The target is thioredoxin.

Target sequence: MGDHGNVKIVTDKSDLEKILKDAGGKLVIIDFSAKWCGPCKNIHPKYTALSSQYSDAVFLTVDVDDAEEIAAAYDVSSMPTFVFVKNGKSVERFSGANPTKLEEMINKLK

Starting binder sequence: DFIKKYKEKRKKAEELVKNSDDEEVLYEFFKEFYLFVTGLDDDENYYEYEDDVREMMEYFINKNR

Predicted structure:
Amino acid sequence: MGDHGNVKIVTDKSDLEKILKDAGGKLVIIDFSAKWCGPCKNIHPKYTALSSQYSDAVFLTVDVDDAEEIAAAYDVSSMPTFVFVKNGKSVERFSGANPTKLEEMINKLK
Amino acid sequence: DFIKKYKEKRKKAEELVKNSDDEEVLYEFFKEFYLFVTGLDDDENYYEYEDDVREMMEYFINKNR
Repeated sequence: MGDHGNVKIVTDKSDLEKILKDAGGKLVIIDFSAKWCGPCKNIHPKYTALSSQYSDAVFLTVDVDDAEEIAAAYDVSSMPTFVFVKNGKSVERFSGANPTKLEEMINKLK
Repeated sequence: DFIKKYKEKRKKAEELVKNSDDEEVLYEFFKEFYLFVTGLDDDENYYEYEDDVREMMEYFINKNR
């Protein structure tokens, strides 16, 4: 993963918990992906662009091979999966590389 | 549990690439693994995945041989 815009890669569960606490009421998006996942790679440019466009939200990426504890805690069922968190609680999620739905969800939850 | 099944398939993939160089055996295993992870339907033609499956194979081969 080269240029990630304002996307932060998280591997340690305690770091994720700190990020979620510090975000407070801001929307946090968590992208669960893997390096070899084609659909994940296909939506990544849009995810990166959205991270710059919606700078008042926090955009995270979790690689399931590098962050197994986090992936298990969120009960991911396929990749990519986008989990939307507010006030430390998952408020929405969806799976699949759907860039239109991703932007719509951000606008509704921000 | 997806993550548990994912880990099991990853472990089998690692063992398979160490124990076989039969491309057709490898491709069929990694196609199943890829479809399991992505949720893509084998008969859905909107997205072409063969190159992605072969890239996945190469990732595991390079990491485990």

All structures and changes in binding described here are predictions from a computational model, and none has been measured.

The first variant carries Asp52Ser in the binder's third helix, where the aspartate only grazes Gly38 of the target. In this model, the replacement appears to leave the binder no better or worse at binding. Serine makes the same marginal contact, which suggests that the carboxylate contributes little here. The starting design remains the parent sequence, the best design so far and the one on which the next variant is built.

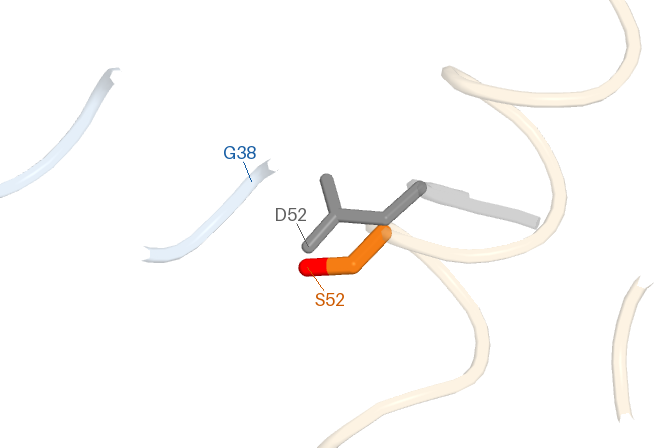
Asp52Ser is shown beside target Gly38, with the old side chain in gray, the new one in orange and the target in blue. The close-ups each come from a single predicted structure, whose polar contacts are dashed; the text follows the consensus of the predictions, so the two can differ.

Tyr34Gly removes an aromatic side chain in the binder's second helix that rests against target Pro39. Our calculations indicate that the change is neutral toward complex formation, and it is not kept. Glycine has no stable contact with the target, while binder Asp52 settles against target Gly38. Aromatic rings often stack favorably on proline, but this pairing seems to be either dispensable or offset by the new contact.

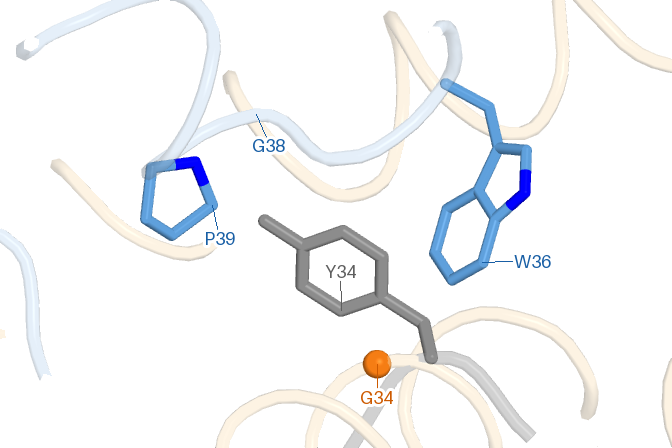
Tyr34Gly is shown with target Trp36, Gly38 and Pro39.

Lys5Glu reverses the charge of a residue in the binder's first helix that has no persistent contact with the target. For this variant, predicted affinity stays level with that of the parent sequence, which keeps its lysine. The glutamate does not engage the target either, so the position probably lies too far from the interface for its charge to matter.

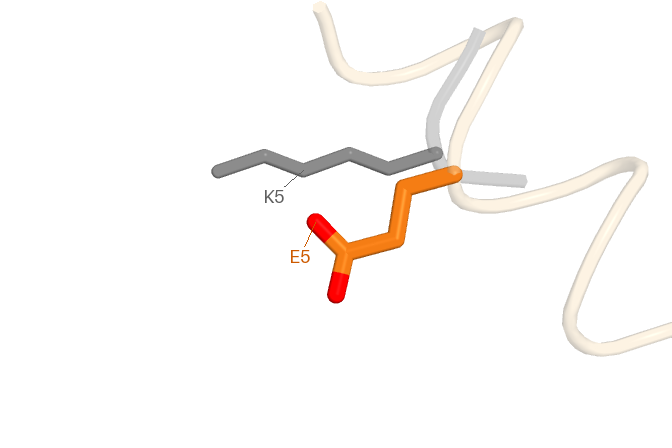
Lys5Glu is shown with no target residue close enough to be drawn.

Val37Ile enlarges a residue in the binder's second helix that lies against target Trp36 and Met79 and shares a backbone hydrogen bond with the latter. The modelled binder appears to bind about as well as before, and valine stays. Isoleucine preserves these interactions, although binder Thr38 loses contact with target Pro39. The extra carbon seems to offer no net benefit at a site where the two main chains already meet.

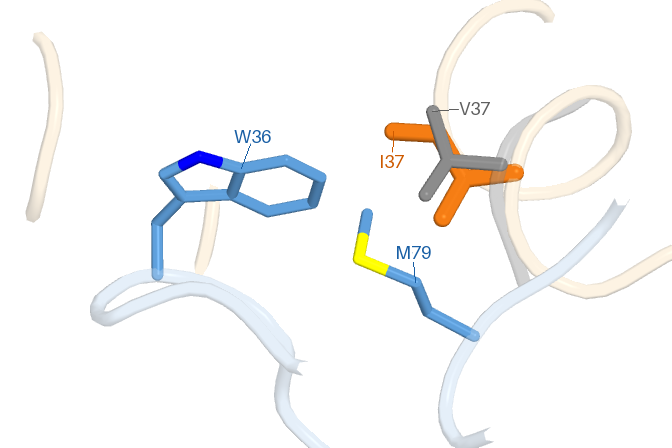
Val37Ile is shown with target Trp36 and Met79.

Tyr59Ala truncates a residue in the binder's third helix whose ring leans on target Trp36. The calculations indicate that this neither favors nor disfavors the complex, so the parent sequence is unchanged. Alanine no longer reaches the target. The loss may be tolerated because other binder residues, including Met56 and Phe60, also surround the tryptophan.

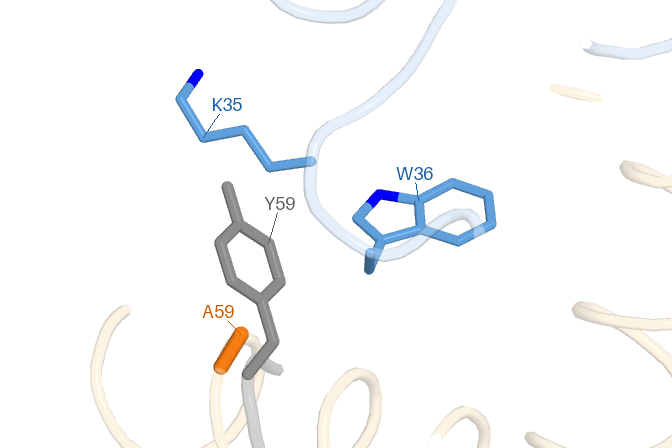
Tyr59Ala is shown with target Lys35 and Trp36.

At the neighboring binder position, Phe60Ile exchanges another ring touching target Trp36 for a branched aliphatic group. Computed affinity holds level relative to the parent sequence, and the replacement is set aside. Isoleucine makes no lasting contact with the target, suggesting that this ring's contact with the tryptophan is not essential on its own.

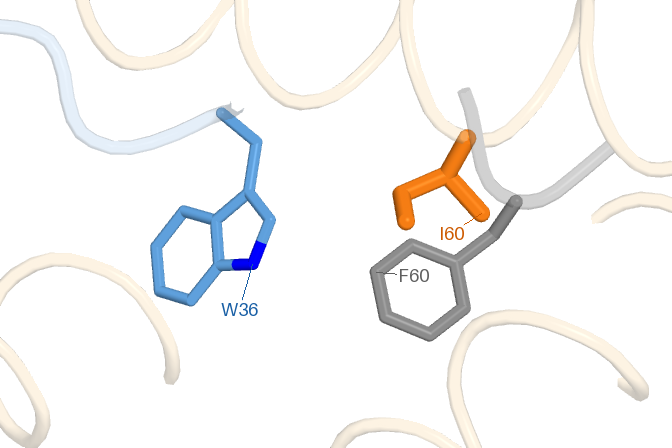
Phe60Ile is shown with target Trp36.

Lys9Tyr places an aromatic residue in the binder's first helix, at a position where lysine has no sustained contact with the target. In this model, the replacement appears to make the binder better at binding, and it enters the parent sequence. Tyrosine has no sustained target contact either, so the contacts do not explain the gain. An effect on how the binder's own helices pack is possible, but remains conjecture.

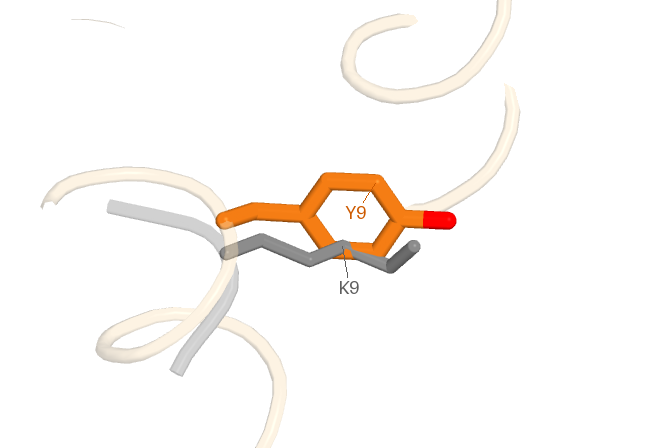
Lys9Tyr is shown with no target residue near enough to appear.

Phe60Leu, made with binder Tyr9 in place, again replaces the third-helix phenylalanine that touches target Trp36. Our calculations indicate that it disfavors complex formation, and phenylalanine is retained. Leucine does not hold contact with the target. Binder Tyr6 also loses its hydrogen bond to target Trp36 and its contact with target Met79, and binder Phe33 parts from the tryptophan. Meanwhile, binder Tyr34 meets that tryptophan, and binder Asp1 comes near the like charge of target Asp75.

Isoleucine gives up the same direct contact at position 60 without a predicted penalty, so the cost of leucine more plausibly comes from these wider shifts. The comparison is imperfect, however, because the two variants also differ at position 9.

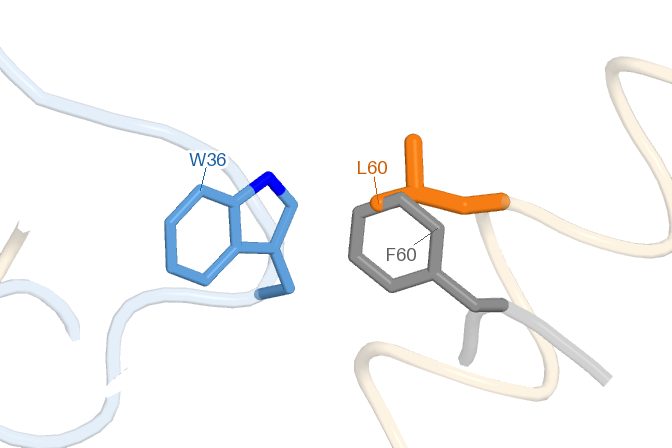
Phe60Leu is shown with target Trp36.

Ile3Met alters a residue in the binder's first helix that sits against Ala71 and Ala72 in a helix of the target. For this variant, predicted affinity rises relative to the parent sequence, and Met3 is carried forward alongside Tyr9. Methionine keeps contact with both alanines and extends to target Val64 and Glu68, while binder Lys7 ceases to lie against Glu68. Its longer, unbranched side chain probably follows this surface more closely, covering the small nonpolar residues and perhaps the aliphatic stem of the glutamate.

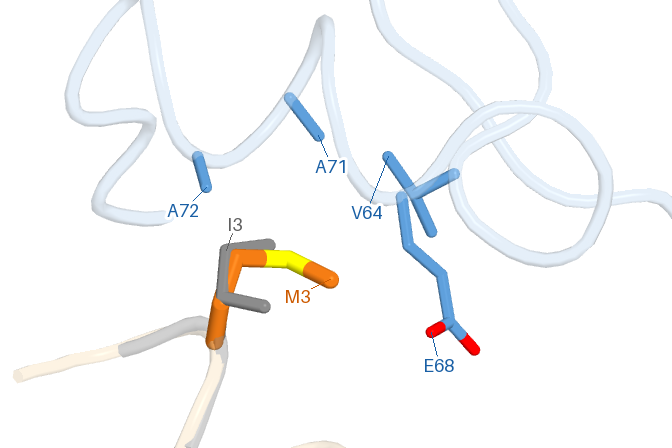
Ile3Met is shown with target Val64, Glu68, Ala71 and Ala72.

Tyr34Phe removes only the hydroxyl from the binder ring that rests on target Pro39. In the model, binding appears neither stronger nor weaker, and tyrosine stays. Phenylalanine maintains the proline contact, and binder Arg10 now also presses against target Asp65. As with glycine at this position, the result suggests that little depends on the hydroxyl.

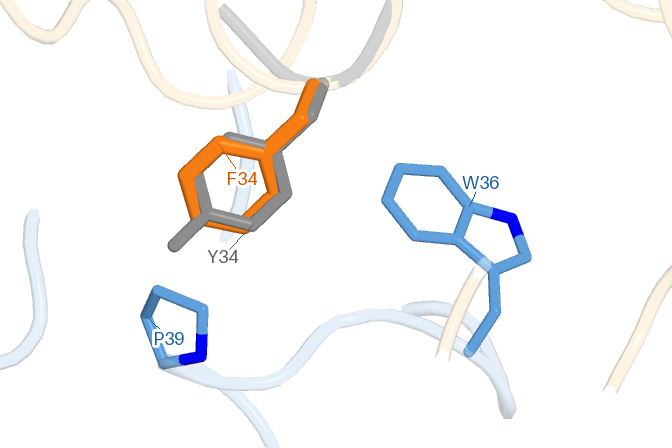
Tyr34Phe is shown with target Trp36 and Pro39.

Met3Asp substitutes a short, acidic side chain for the binder methionine that spans target Val64, Glu68, Ala71 and Ala72. The calculations indicate that this strongly disfavors complex formation, so the parent sequence keeps methionine. Aspartate merely brushes target Ala72. Elsewhere, binder Phe33 loses contact with target Trp36, and binder Arg10 gains packing against target Asp65. The large penalty probably combines lost nonpolar contact with the cost of bringing a carboxylate toward a hydrophobic patch bordered by the target's acidic Asp65 and Glu68.

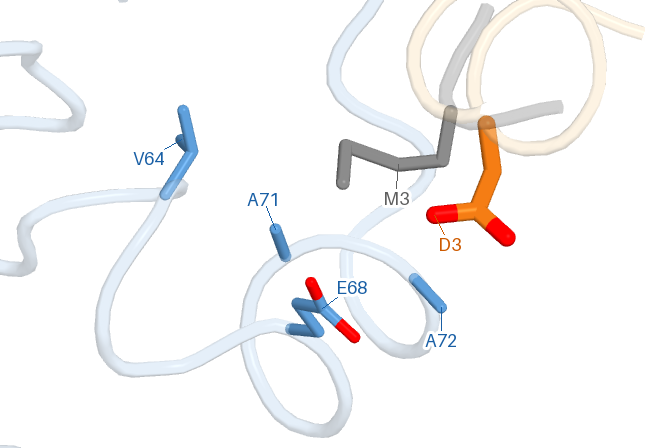
Met3Asp is shown with target Val64, Glu68, Ala71 and Ala72.

Tyr59Asp changes the binder's third-helix tyrosine, which in the current parent sequence touches target Lys35 and Trp36. Predicted affinity falls, and the variant is not pursued. Aspartate still contacts the tryptophan, but binder Tyr6 loses its hydrogen bond to that residue and binder Phe33 no longer lies against it. The salt bridge from binder Arg10 to target Glu68 also disappears. Since alanine is tolerated here in the starting design, loss of the ring is unlikely to be the whole cause. A charge beside the largely nonpolar indole may instead unsettle the surrounding interactions.

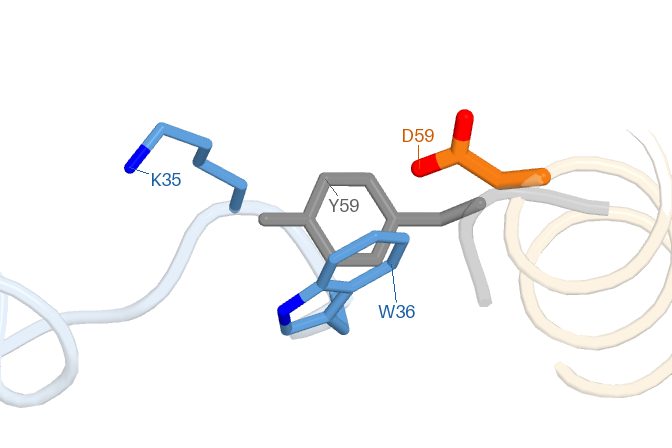
Tyr59Asp is shown with target Lys35 and Trp36.

Tyr6Met replaces a residue in the binder's first helix that hydrogen bonds to target Trp36 and Asp65 and nestles against target Val64, Asp65 and Met79. In this model, the binder appears no better or worse at binding, and tyrosine is retained. Methionine touches only the tryptophan. Binder Arg10 loses its salt bridge to target Glu68, and binder Thr38 leaves target Pro39. In exchange, binder Phe2 reaches target Met79, while binder Asp52 contacts target Pro39 and hydrogen bonds to target Asn42. The level outcome may therefore reflect compensation across the interface, and need not mean that the tyrosine is idle.

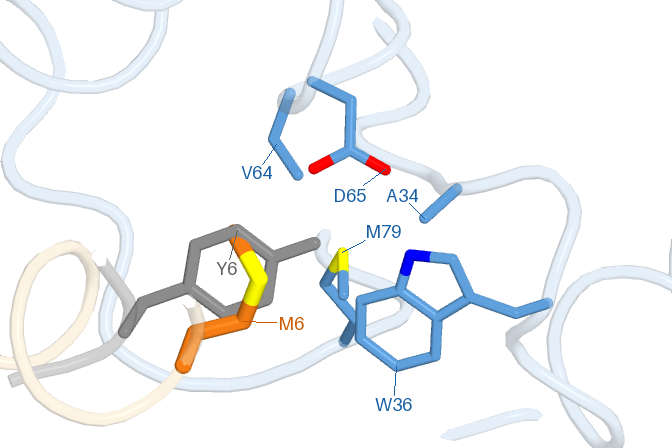
Tyr6Met is shown with target Ala34, Trp36, Val64, Asp65 and Met79.

Val37Gly removes the binder side chain that contacts target Trp36 and Met79, at the residue whose backbone hydrogen bonds to Met79. Our calculations indicate that it strongly favors complex formation, and Gly37 joins Met3 and Tyr9 in the parent sequence. Glycine gives up the side-chain contacts but keeps the hydrogen bond, and binder Tyr34 and Thr38 now both lie against target Trp36.

A likely explanation is that a branched side chain, whether valine or isoleucine, acts as a spacer, and that its removal lets the second helix fit more closely around the tryptophan. Glycine usually destabilizes a helix, but any such cost seems to be outweighed in the prediction.

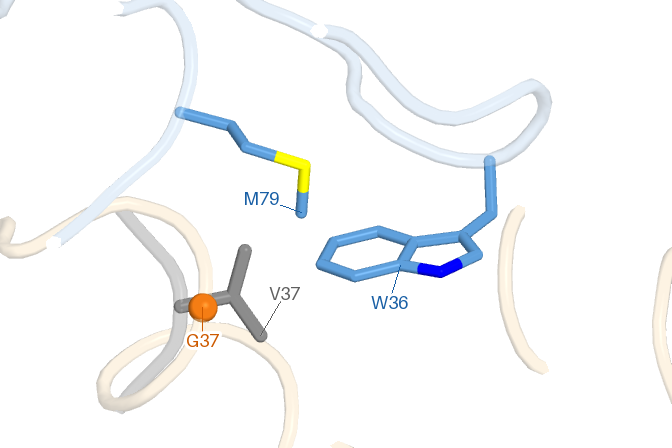
Val37Gly is shown with target Trp36 and Met79.

Tyr34Phe recurs in this new setting, where the binder tyrosine touches target Trp36 as well as Pro39. Computed affinity stays level relative to the parent sequence, and the replacement is not adopted. Phenylalanine preserves both contacts, which implies that they rely on the ring and have no need of the hydroxyl.

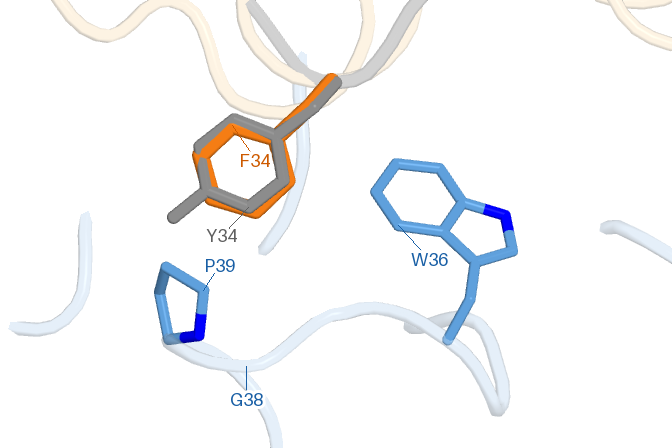
Tyr34Phe is shown with target Trp36, Gly38 and Pro39.

Glu48Gln neutralizes a residue in the binder's third helix that has no regular contact with the target. Modelled binding appears essentially unchanged, and the parent sequence keeps glutamate. Glutamine likewise stays clear of the target, so the charge here probably has little bearing on the interface.

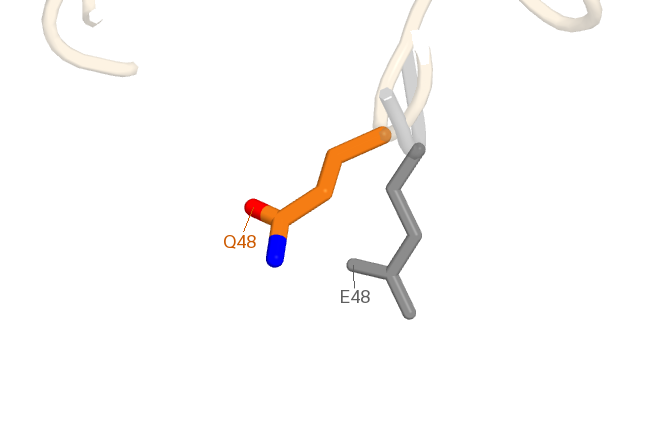
Glu48Gln is shown with no target residue within drawing distance.

The best design overall is Ile3Met/Lys9Tyr/Val37Gly. It is predicted to bind far better than the starting design, and its interface is modelled with confidence.

Final binder sequence: DFMKKYKEYRKKAEELVKNSDDEEVLYEFFKEFYLFGTGLDDDENYYEYEDDVREMMEYFINKNR

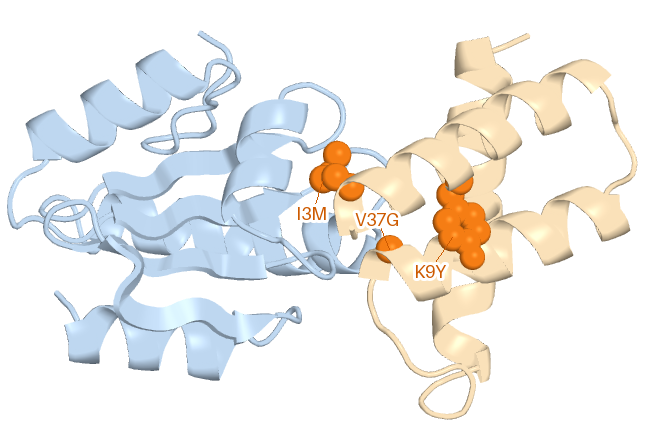
The whole final complex is shown with the target in pale blue, the binder in pale orange and the side chains changed by Ile3Met/Lys9Tyr/Val37Gly as orange spheres.

The predictions favor a binder that encloses thioredoxin's Trp36 in aromatic and other uncharged side chains while pairing its backbone with that of target Met79. Binder Tyr6, Phe33, Tyr34, Thr38, Met56, Tyr59 and Phe60 form the enclosure. Position 37 supplies the backbone hydrogen bond and fares much better as glycine than as a branched residue. Position 34 accepts either tyrosine or phenylalanine, and position 6 tolerates methionine. The rings at 34, 59 and 60 can each be lost from the starting design without a computed cost, although neither their loss nor that of Tyr6 is tested alongside Gly37.

At the target patch formed by Val64, Glu68, Ala71 and Ala72, the predictions favor a long, flexible, nonpolar side chain at binder position 3, with methionine the best of those tried. Nearby, binder Phe2 covers target Val76, Ser77 and Ser78. Salt bridges join binder Arg10 to target Asp65 and Glu68, and binder Glu55 to target Lys41, though none of these three binder positions is varied. Tyrosine is preferred to lysine at binder position 9 for reasons the contacts do not reveal. The choices predicted to weaken binding, and so to be avoided, are leucine at position 60, aspartate at position 59 and, above all, aspartate at position 3.